# Designing a nanobody against ribosomal protein L7ae

The target is the 50S ribosomal protein L7ae from Bacillota. Its site is a largely helical surface with hydrophobic patches and charged edges.

Target sequence: MFLEEVKNGAPTVVGVKQTQKALVKETARGVIVAMDASDHITGPVRALCGIHQVPVETVPTMQELGKACGIHVGAAVAAVLETR

Starting nanobody: EVQLVESGGGLVQPGGSLTLSCAASGFTGPPPFMAWYRQAPGKKRELVAGISIFGDTIYMDSVKGRFTISRDNAKNSVYLQMNSLRAEDTAVYYCATADNEGGPRSSNYMALWGQGTLVTVSS

This is the structural model for those sequences.
């Protein structure tokens, strides 16, 4: 699960802009989306994942995702990066 | 059947301008994200510009300030205004989106691509 990899220190970027950048550069292995985030924020990211064929996992809340990423605020999305 | 149809490609001199159009048909509502990609001979297909249903944009660095993406949600169309064209902008330009099969909260977003329109910038 990508969430467990993030908790264990996998290379990660957080937020819509950084996640989109990683998807466009094809450096994202997977994307995590918080279920309580607004669809208008997450929809474009999910669409970009579909275009770039990157798997999407969900977590219940932005607070849980933010905590997993080691930040003091909620996160709507995060990308787990290629380890190459 | 959902389809993307590009138009507006052609031959243009360096420093010139061109407008690409992409019409989306068969969708029940505006796609959450529409984008232009390009592929030059021997290179990977790369994102040029993208725009969300709410108008938020992204651009690759080499086109910022020269290209402008826009969309018309009523027509399900996306446009790329290309100014100050350079030889390195020569490529086949593709319109792309992903559709959510089960609605906006679906886990399945299927990629859709147009056939492409050729842009040649020749000195």
């Amino acid at each position: 699960m990508f969430l467990e990899e993030v908790k264990n220190g996998a290379p990660t970027v957080v937020g819509v802009k950084q996640t989109q950048k990683a998807l466009v550069k094809e450096t994202a292995r997977g994307v995590i989306v918080a279920m309580d985030a607004s669809d208008h924020i997450t929809g474009p990211v999910r669409a970009l994942c579909g275009i770039h064929q990157v798997p999407v996992e969900t977590v219940p809340t932005m607070q849980e995702l933010g905590k997993a990423c080691g930040i003091h605020v909620g996160a709507a999305v995060a990308a787990v990066l290629e380890t190459r | 059947e959902v389809q993307l149809v590009e138009s507006g490609g052609g031959l243009v001199q360096p420093g010139g301008s061109l407008t690409l159009s992409c019409a989306a048909s068969g969708f029940t509502g505006p796609p959450p994200f529409m984008a232009w990609y390009r592929q030059a001979p021997g290179k990977k297909r790369e994102l040029v510009a993208g725009i969300s249903i709410f108008g938020d944009t992204i651009y690759m660095d080499s086109v910022k300030g020269r290209f402008t993406i826009s969309r018309d949600n009523a027509k399900n169309s996306v446009y790329l205004q290309m100014n100050s064209l350079r030889a390195e902008d020569t490529a086949v330009y593709y319109c792309a989106t992903a559709d959510n099969e089960g609605g906006p909260r679906s886990s399945n977003y299927m990629a859709l691509w147009g056939q492409g329109t050729l842009v040649t910038v020749s000195s």

Every structure and outcome here is computed, not measured. Numbering is sequential along each chain, without an antibody scheme.

Initially, the binder's Pro32 and Phe33 (loop CDR1), Ser52 and Phe54 (CDR2), and Ala98 and Tyr109 (CDR3) cover the helical stretch from target His40 to Leu48. Binder Arg105 pairs with target Asp39, while framework Tyr37 and Trp113 meet target Ile51. Below, residues are the binder's unless marked as the target's.

## Trial 1: asparagine 108 to glutamine, alanine 111 to glycine

Problem: Are these CDR3 changes a gain or a loss for binding?

Solution: A predicted gain, and both carry forward. Asn108 has no steady contact, whereas the longer Gln108 hydrogen-bonds to the backbone of target Val54 and Val56 and rests against Pro55. Ala111 grazes target Gly50 and Ile51; Gly111 forms a backbone hydrogen bond with that glycine, perhaps by approaching closer. Ala96 gains contact with target Ile51, while Lys44 loses its salt bridge to target Glu26.

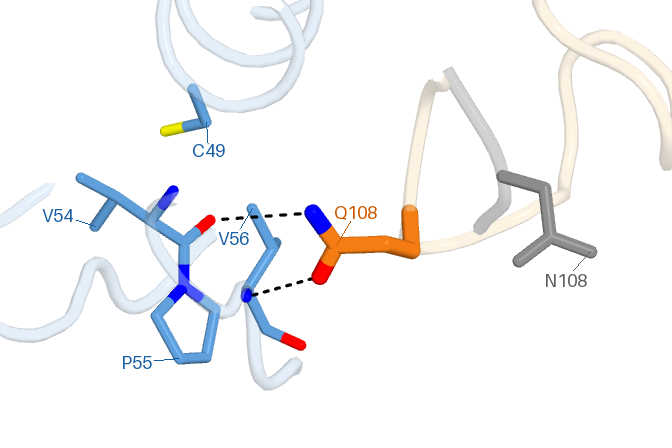
Asparagine 108 (gray) to glutamine (orange), with target Val54, Pro55 and Val56 (blue). Throughout, dashed lines are the polar contacts of just the one model drawn; the text counts only contacts that most of the models share.

## Trial 2: serine 107 to glycine, glutamine 108 to asparagine

Problem: Would you expect these changes to loosen the binder's hold?

Solution: No, the predicted hold is about the same, and neither is kept. Position 107 loses faint contacts with target Arg46, Val56 and Thr58, and position 108 loses its hydrogen bonds and packing. Gln108 may therefore be dispensable, though Gly107 could mask a cost.

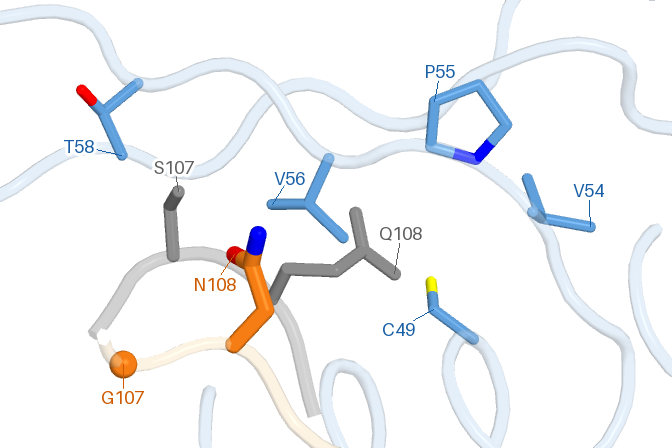
Glutamine 108 to asparagine and serine 107 to glycine, with target Val54, Val56 and Thr58.

## Trial 3: phenylalanine 54 to isoleucine, glycine 111 to leucine

Problem: With these changes, should the binder improve?

Solution: No, expect a steep decline, with no reliable binding pose. Phe54 ordinarily lies against target His40, and Gly111 bonds to target Gly50. Leucine may crowd that close backbone approach, but either change could be responsible.

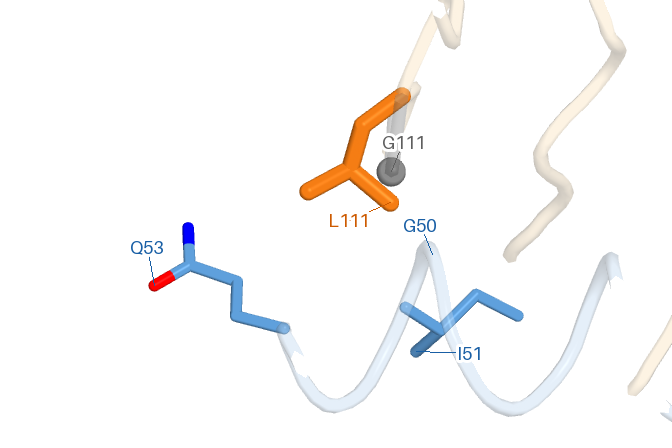
Glycine 111 to leucine, with target Gly50 and Ile51.

## Trial 4: alanine 96 to tryptophan, tyrosine 109 to threonine

Problem: How do these changes alter recognition of the target?

Solution: Predicted recognition worsens greatly, and the binder's placement becomes uncertain. Tryptophan may not fit where Ala96 meets target Ile51, and threonine probably cannot cover target Arg46 and Ala47 as the tyrosine ring does.

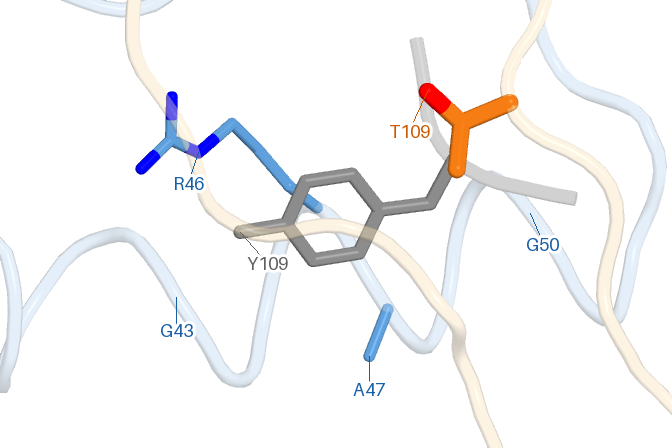
Tyrosine 109 to threonine, overlaid on the earlier pose, with target Arg46 and Ala47.

## Trial 5: serine 106 to arginine, tyrosine 109 to aspartate

Problem: Does this variant bind more or less avidly?

Solution: Far less avidly, the prediction suggests, and no clear pose emerges. Ser106 only brushes target Arg46, which an arginine might repel. Aspartate could complement that target charge, but sacrifices Tyr109's broad packing surface.

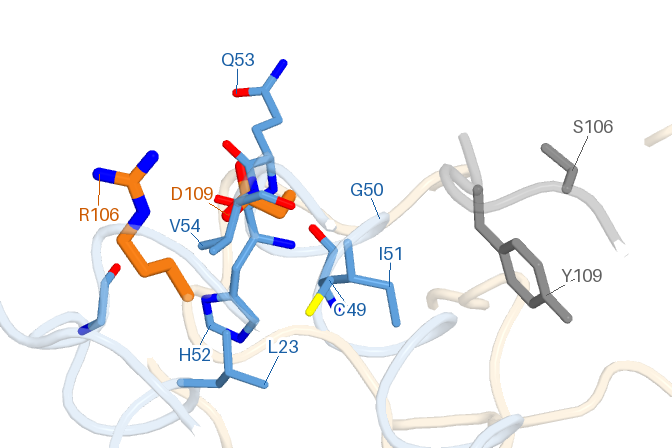
Tyrosine 109 to aspartate and serine 106 to arginine, overlaid on the earlier pose, with target Gly50 and Ile51.

## Trial 6: proline 104 to tryptophan, serine 106 to glutamate

Problem: Is this pair an upgrade over the best design so far?

Solution: No, it is a large predicted downgrade, without a dependable pose. Pro104 has no steady contact and Ser106 only skims target Arg46, so contacts explain little. Losing proline's rigidity may reshape CDR3.

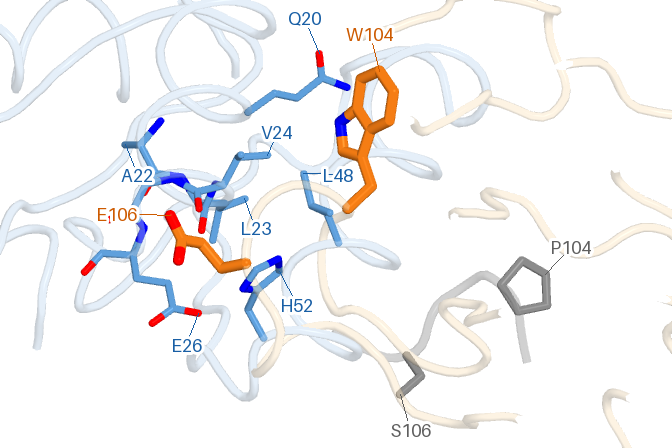
Proline 104 to tryptophan and serine 106 to glutamate, overlaid on the earlier pose, with target Val24 and Lys25.

## Trial 7: alanine 98 to arginine, serine 106 to asparagine

Problem: In your view, does binding gain or lose here?

Solution: It is predicted to lose heavily, leaving the pose unresolved. Ala98 sits against target Ala47, where a long, charged arginine may lack room. Ser106 has only a glancing contact to lose, though the changes are not tested separately.

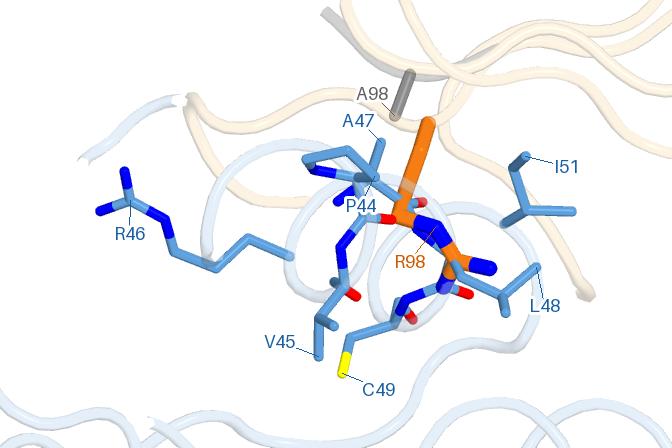
Alanine 98 to arginine, overlaid on the earlier pose, with target Ala47 and Ile51.

## Trial 8: serine 52 to arginine, tyrosine 109 to arginine

Problem: Would these two arginines loosen the hold?

Solution: Yes, the modelled hold loosens drastically, with no trustworthy pose. Arginine may be too bulky where Ser52 meets target Pro44. At 109, it replaces a ring lying against target Arg46 with a potentially repelling charge.

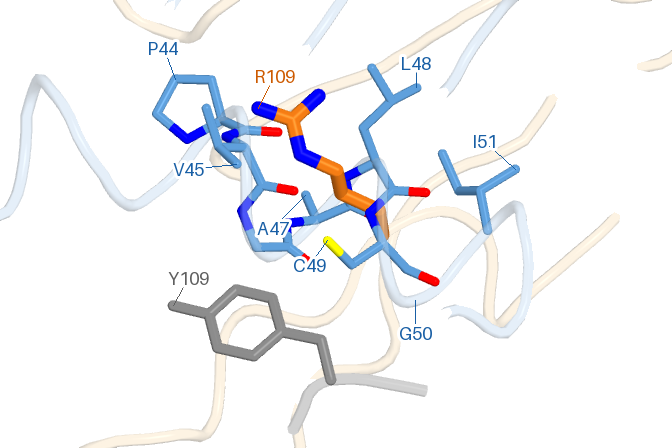
Tyrosine 109 to arginine, overlaid on the earlier pose, with target Arg46 and Ala47.

## Trial 9: proline 104 to leucine, tyrosine 109 to alanine

Problem: If we introduce these changes, should we expect improvement?

Solution: No, expect a severe decline and an uncertain pose. Alanine removes the ring covering target Arg46 and Ala47, a plausible cause. Pro104 has no lasting contact, but replacing it could also disturb the loop.

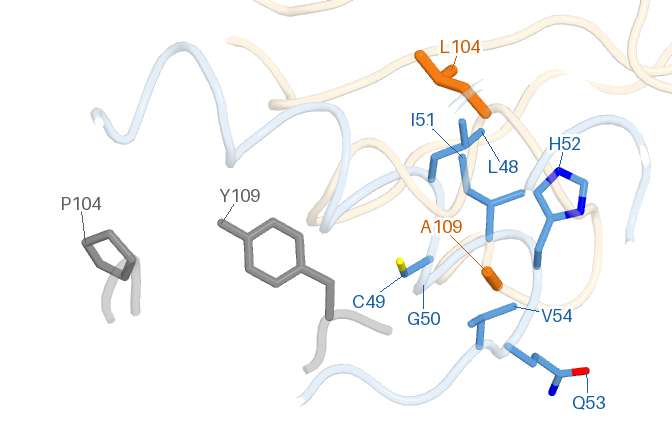
Tyrosine 109 to alanine and proline 104 to leucine, overlaid on the earlier pose, with target Gly50 and Ile51.

## Trial 10: proline 104 to tryptophan, glycine 111 to asparagine

Problem: What happens to recognition with this pair?

Solution: Computed recognition worsens sharply, and the binder cannot be reliably placed. Asparagine may obstruct the backbone bond between Gly111 and target Gly50. Proline and glycine also have unusual backbone preferences that CDR3 may need.

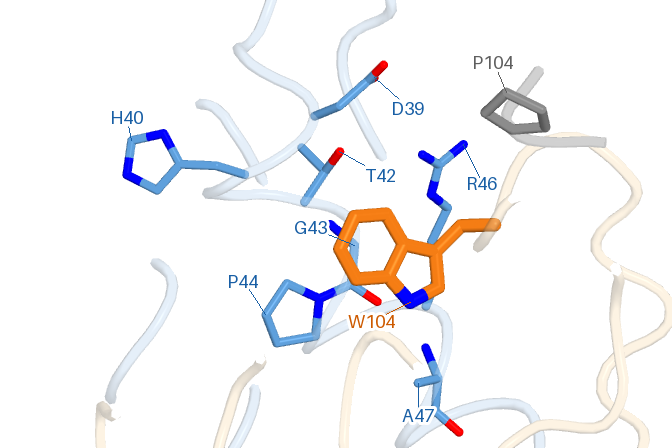
Proline 104 to tryptophan, overlaid on the earlier pose, with target Asp39 and His40.

## Trial 11: phenylalanine 33 to valine, serine 106 to threonine

Problem: After these changes, is binding more or less avid?

Solution: Much less avid, by prediction, with no convincing pose. Phe33 spans target Pro44 and Leu48, a hydrophobic patch that valine is probably too short to cover. Threonine's branching near target Arg46 may also contribute.

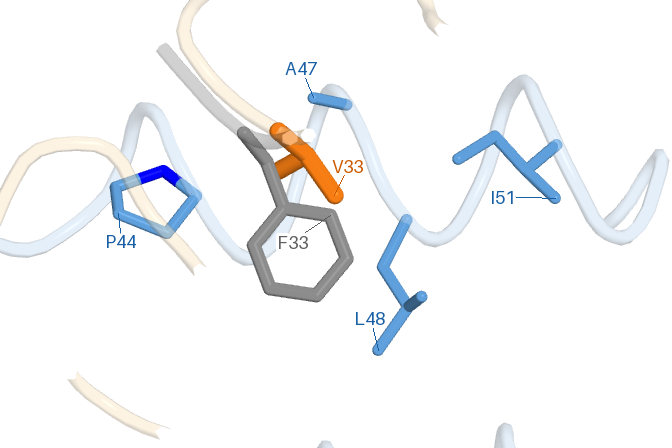
Phenylalanine 33 to valine, with target Pro44 and Leu48.

## Trial 12: isoleucine 53 to tyrosine, phenylalanine 54 to aspartate

Problem: Are these CDR2 changes an upgrade over the best design so far, still that of trial 1?

Solution: Yes, a predicted upgrade, and both carry forward. Ile53 has no steady contact, but Tyr53 lies against target His40 and hydrogen-bonds to the backbone of target Asp39. Asp54 gives up Phe54's packing on that histidine, so the aromatic role apparently passes to a ring that can also hydrogen-bond. Ile58 additionally meets target Gln20.

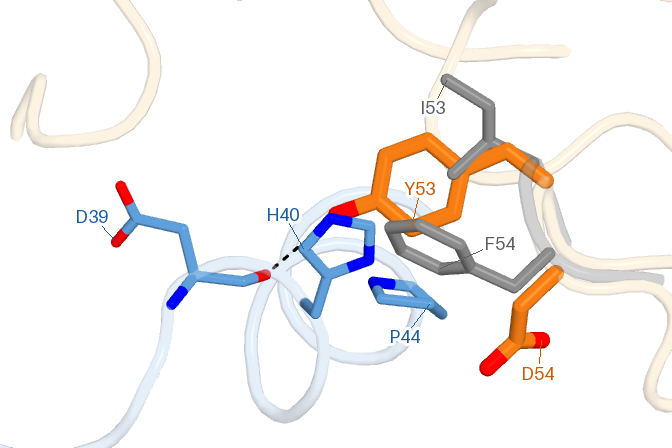
Isoleucine 53 to tyrosine and phenylalanine 54 to aspartate, with target Asp39 and His40.

## Trial 13: serine 106 to isoleucine, tyrosine 109 to arginine

Problem: Would you call this variant a gain or a loss?

Solution: A predicted loss. Ser106 by now makes a backbone hydrogen bond to target Arg46, which Ile106 merely grazes. Arg109 still packs against that arginine but brings like charges together and loses Tyr109's contact with target Ala47. A new hydrogen bond from Tyr53 to target His40 apparently cannot compensate.

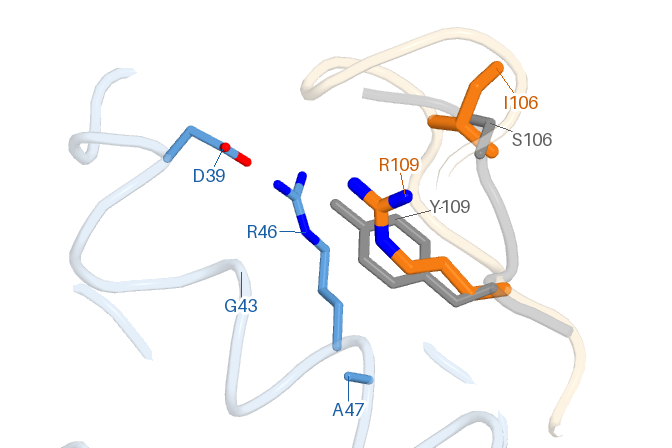
Tyrosine 109 to arginine and serine 106 to isoleucine, with target Arg46 and Ala47.

## Trial 14: proline 31 to leucine, serine 106 to asparagine

Problem: Should this pair loosen the binder's hold?

Solution: No, the predicted hold tightens, and both carry forward. Asn106 keeps serine's backbone hydrogen bond to target Arg46 and, being larger, also reaches target Met35. Arg105 gains a backbone bond to target Arg46, while Ala98 and Gln108 pick up packing against target Gly50 and Pro55, respectively. Position 31 in CDR1 makes no steady contact either way, but could act indirectly.

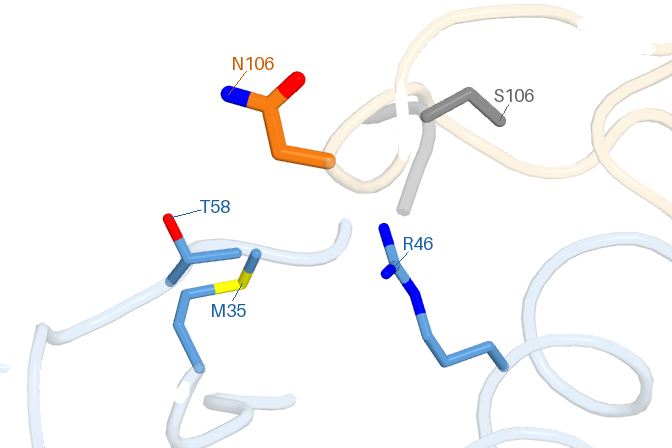
Serine 106 to asparagine, with target Met35 and Arg46.

## Trial 15: tyrosine 53 to tryptophan, glycine 111 to leucine

Problem: Should we expect these changes to improve the binder?

Solution: No, expect a large decline. Trp53 still meets target His40 but loses tyrosine's hydrogen bonds to the backbone of target Asp39 and His40. Leu111 packs against target Ile51, which Gly111 now only brushes, and may displace CDR3. Asp54 loses a recently acquired hydrogen bond to target His40, and Arg105 and Ser107 lose backbone bonds to target Arg46. A new salt bridge from Asp56 to target Lys17 and Pro104 packing against target Asp39 seem insufficient compensation.

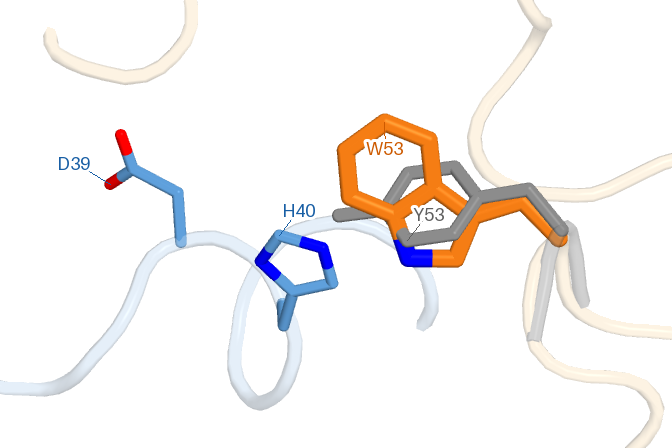
Tyrosine 53 to tryptophan, with target Asp39 and His40.

## Trial 16: alanine 98 to methionine, glycine 111 to histidine

Problem: How does this pair alter recognition?

Solution: Predicted recognition becomes far worse, with no credible pose. Ala98 nestles against target Ala47 and Gly50, and Gly111 skims target Gly50 and Ile51. Larger side chains probably hold the loop away from this helix.

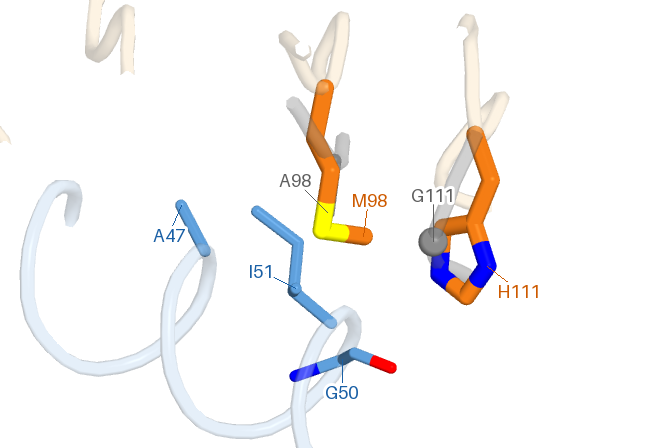
Alanine 98 to methionine and glycine 111 to histidine, with target Ala47, Gly50 and Ile51.

## The resulting design

The overall best comes from trial 14 and retains the changes from trials 1 and 12. It is predicted to bind far better than the start, with a confidently modelled interface.

Final sequence: EVQLVESGGGLVQPGGSLTLSCAASGFTGPLPFMAWYRQAPGKKRELVAGISYDGDTIYMDSVKGRFTISRDNAKNSVYLQMNSLRAEDTAVYYCATADNEGGPRNSQYMGLWGQGTLVTVSS

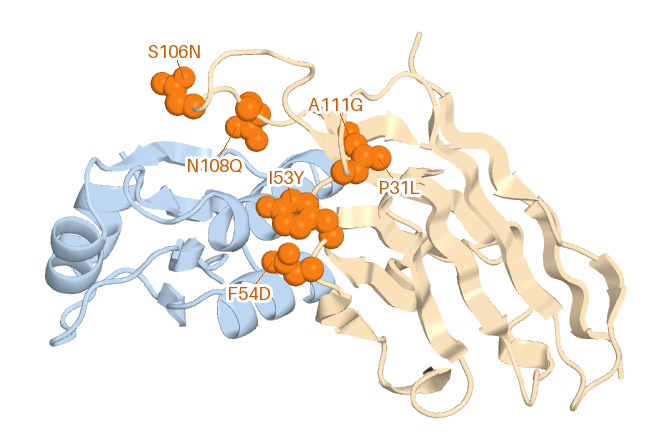
The final complex, with the target pale blue, the binder pale orange and changed side chains as orange spheres.

## What this target wants

Because changes come in pairs, individual preferences are inferences. The predictions favor aromatic rings along the helical surface: Phe33 on target Pro44 and Leu48, Tyr109 on target Arg46 and Ala47, and a hydrogen-bonding Tyr53 at target Asp39 and His40. They favor small residues at 52, 96, 98 and 111, where the chains approach closely.

Polar side chains suit the edges: Asp54 by target His40, Asn106 by target Met35 and Arg46 and, less certainly, Gln108 along the target backbone. Arg105's salt bridge and the framework contacts of Tyr37 and Trp113 persist, though no trial tests them.

The predictions argue against bulk at the small positions, removing the rings at 33 or 109, adding positive charge beside target Arg46, and replacing Pro104, which may shape CDR3 without steadily touching the target.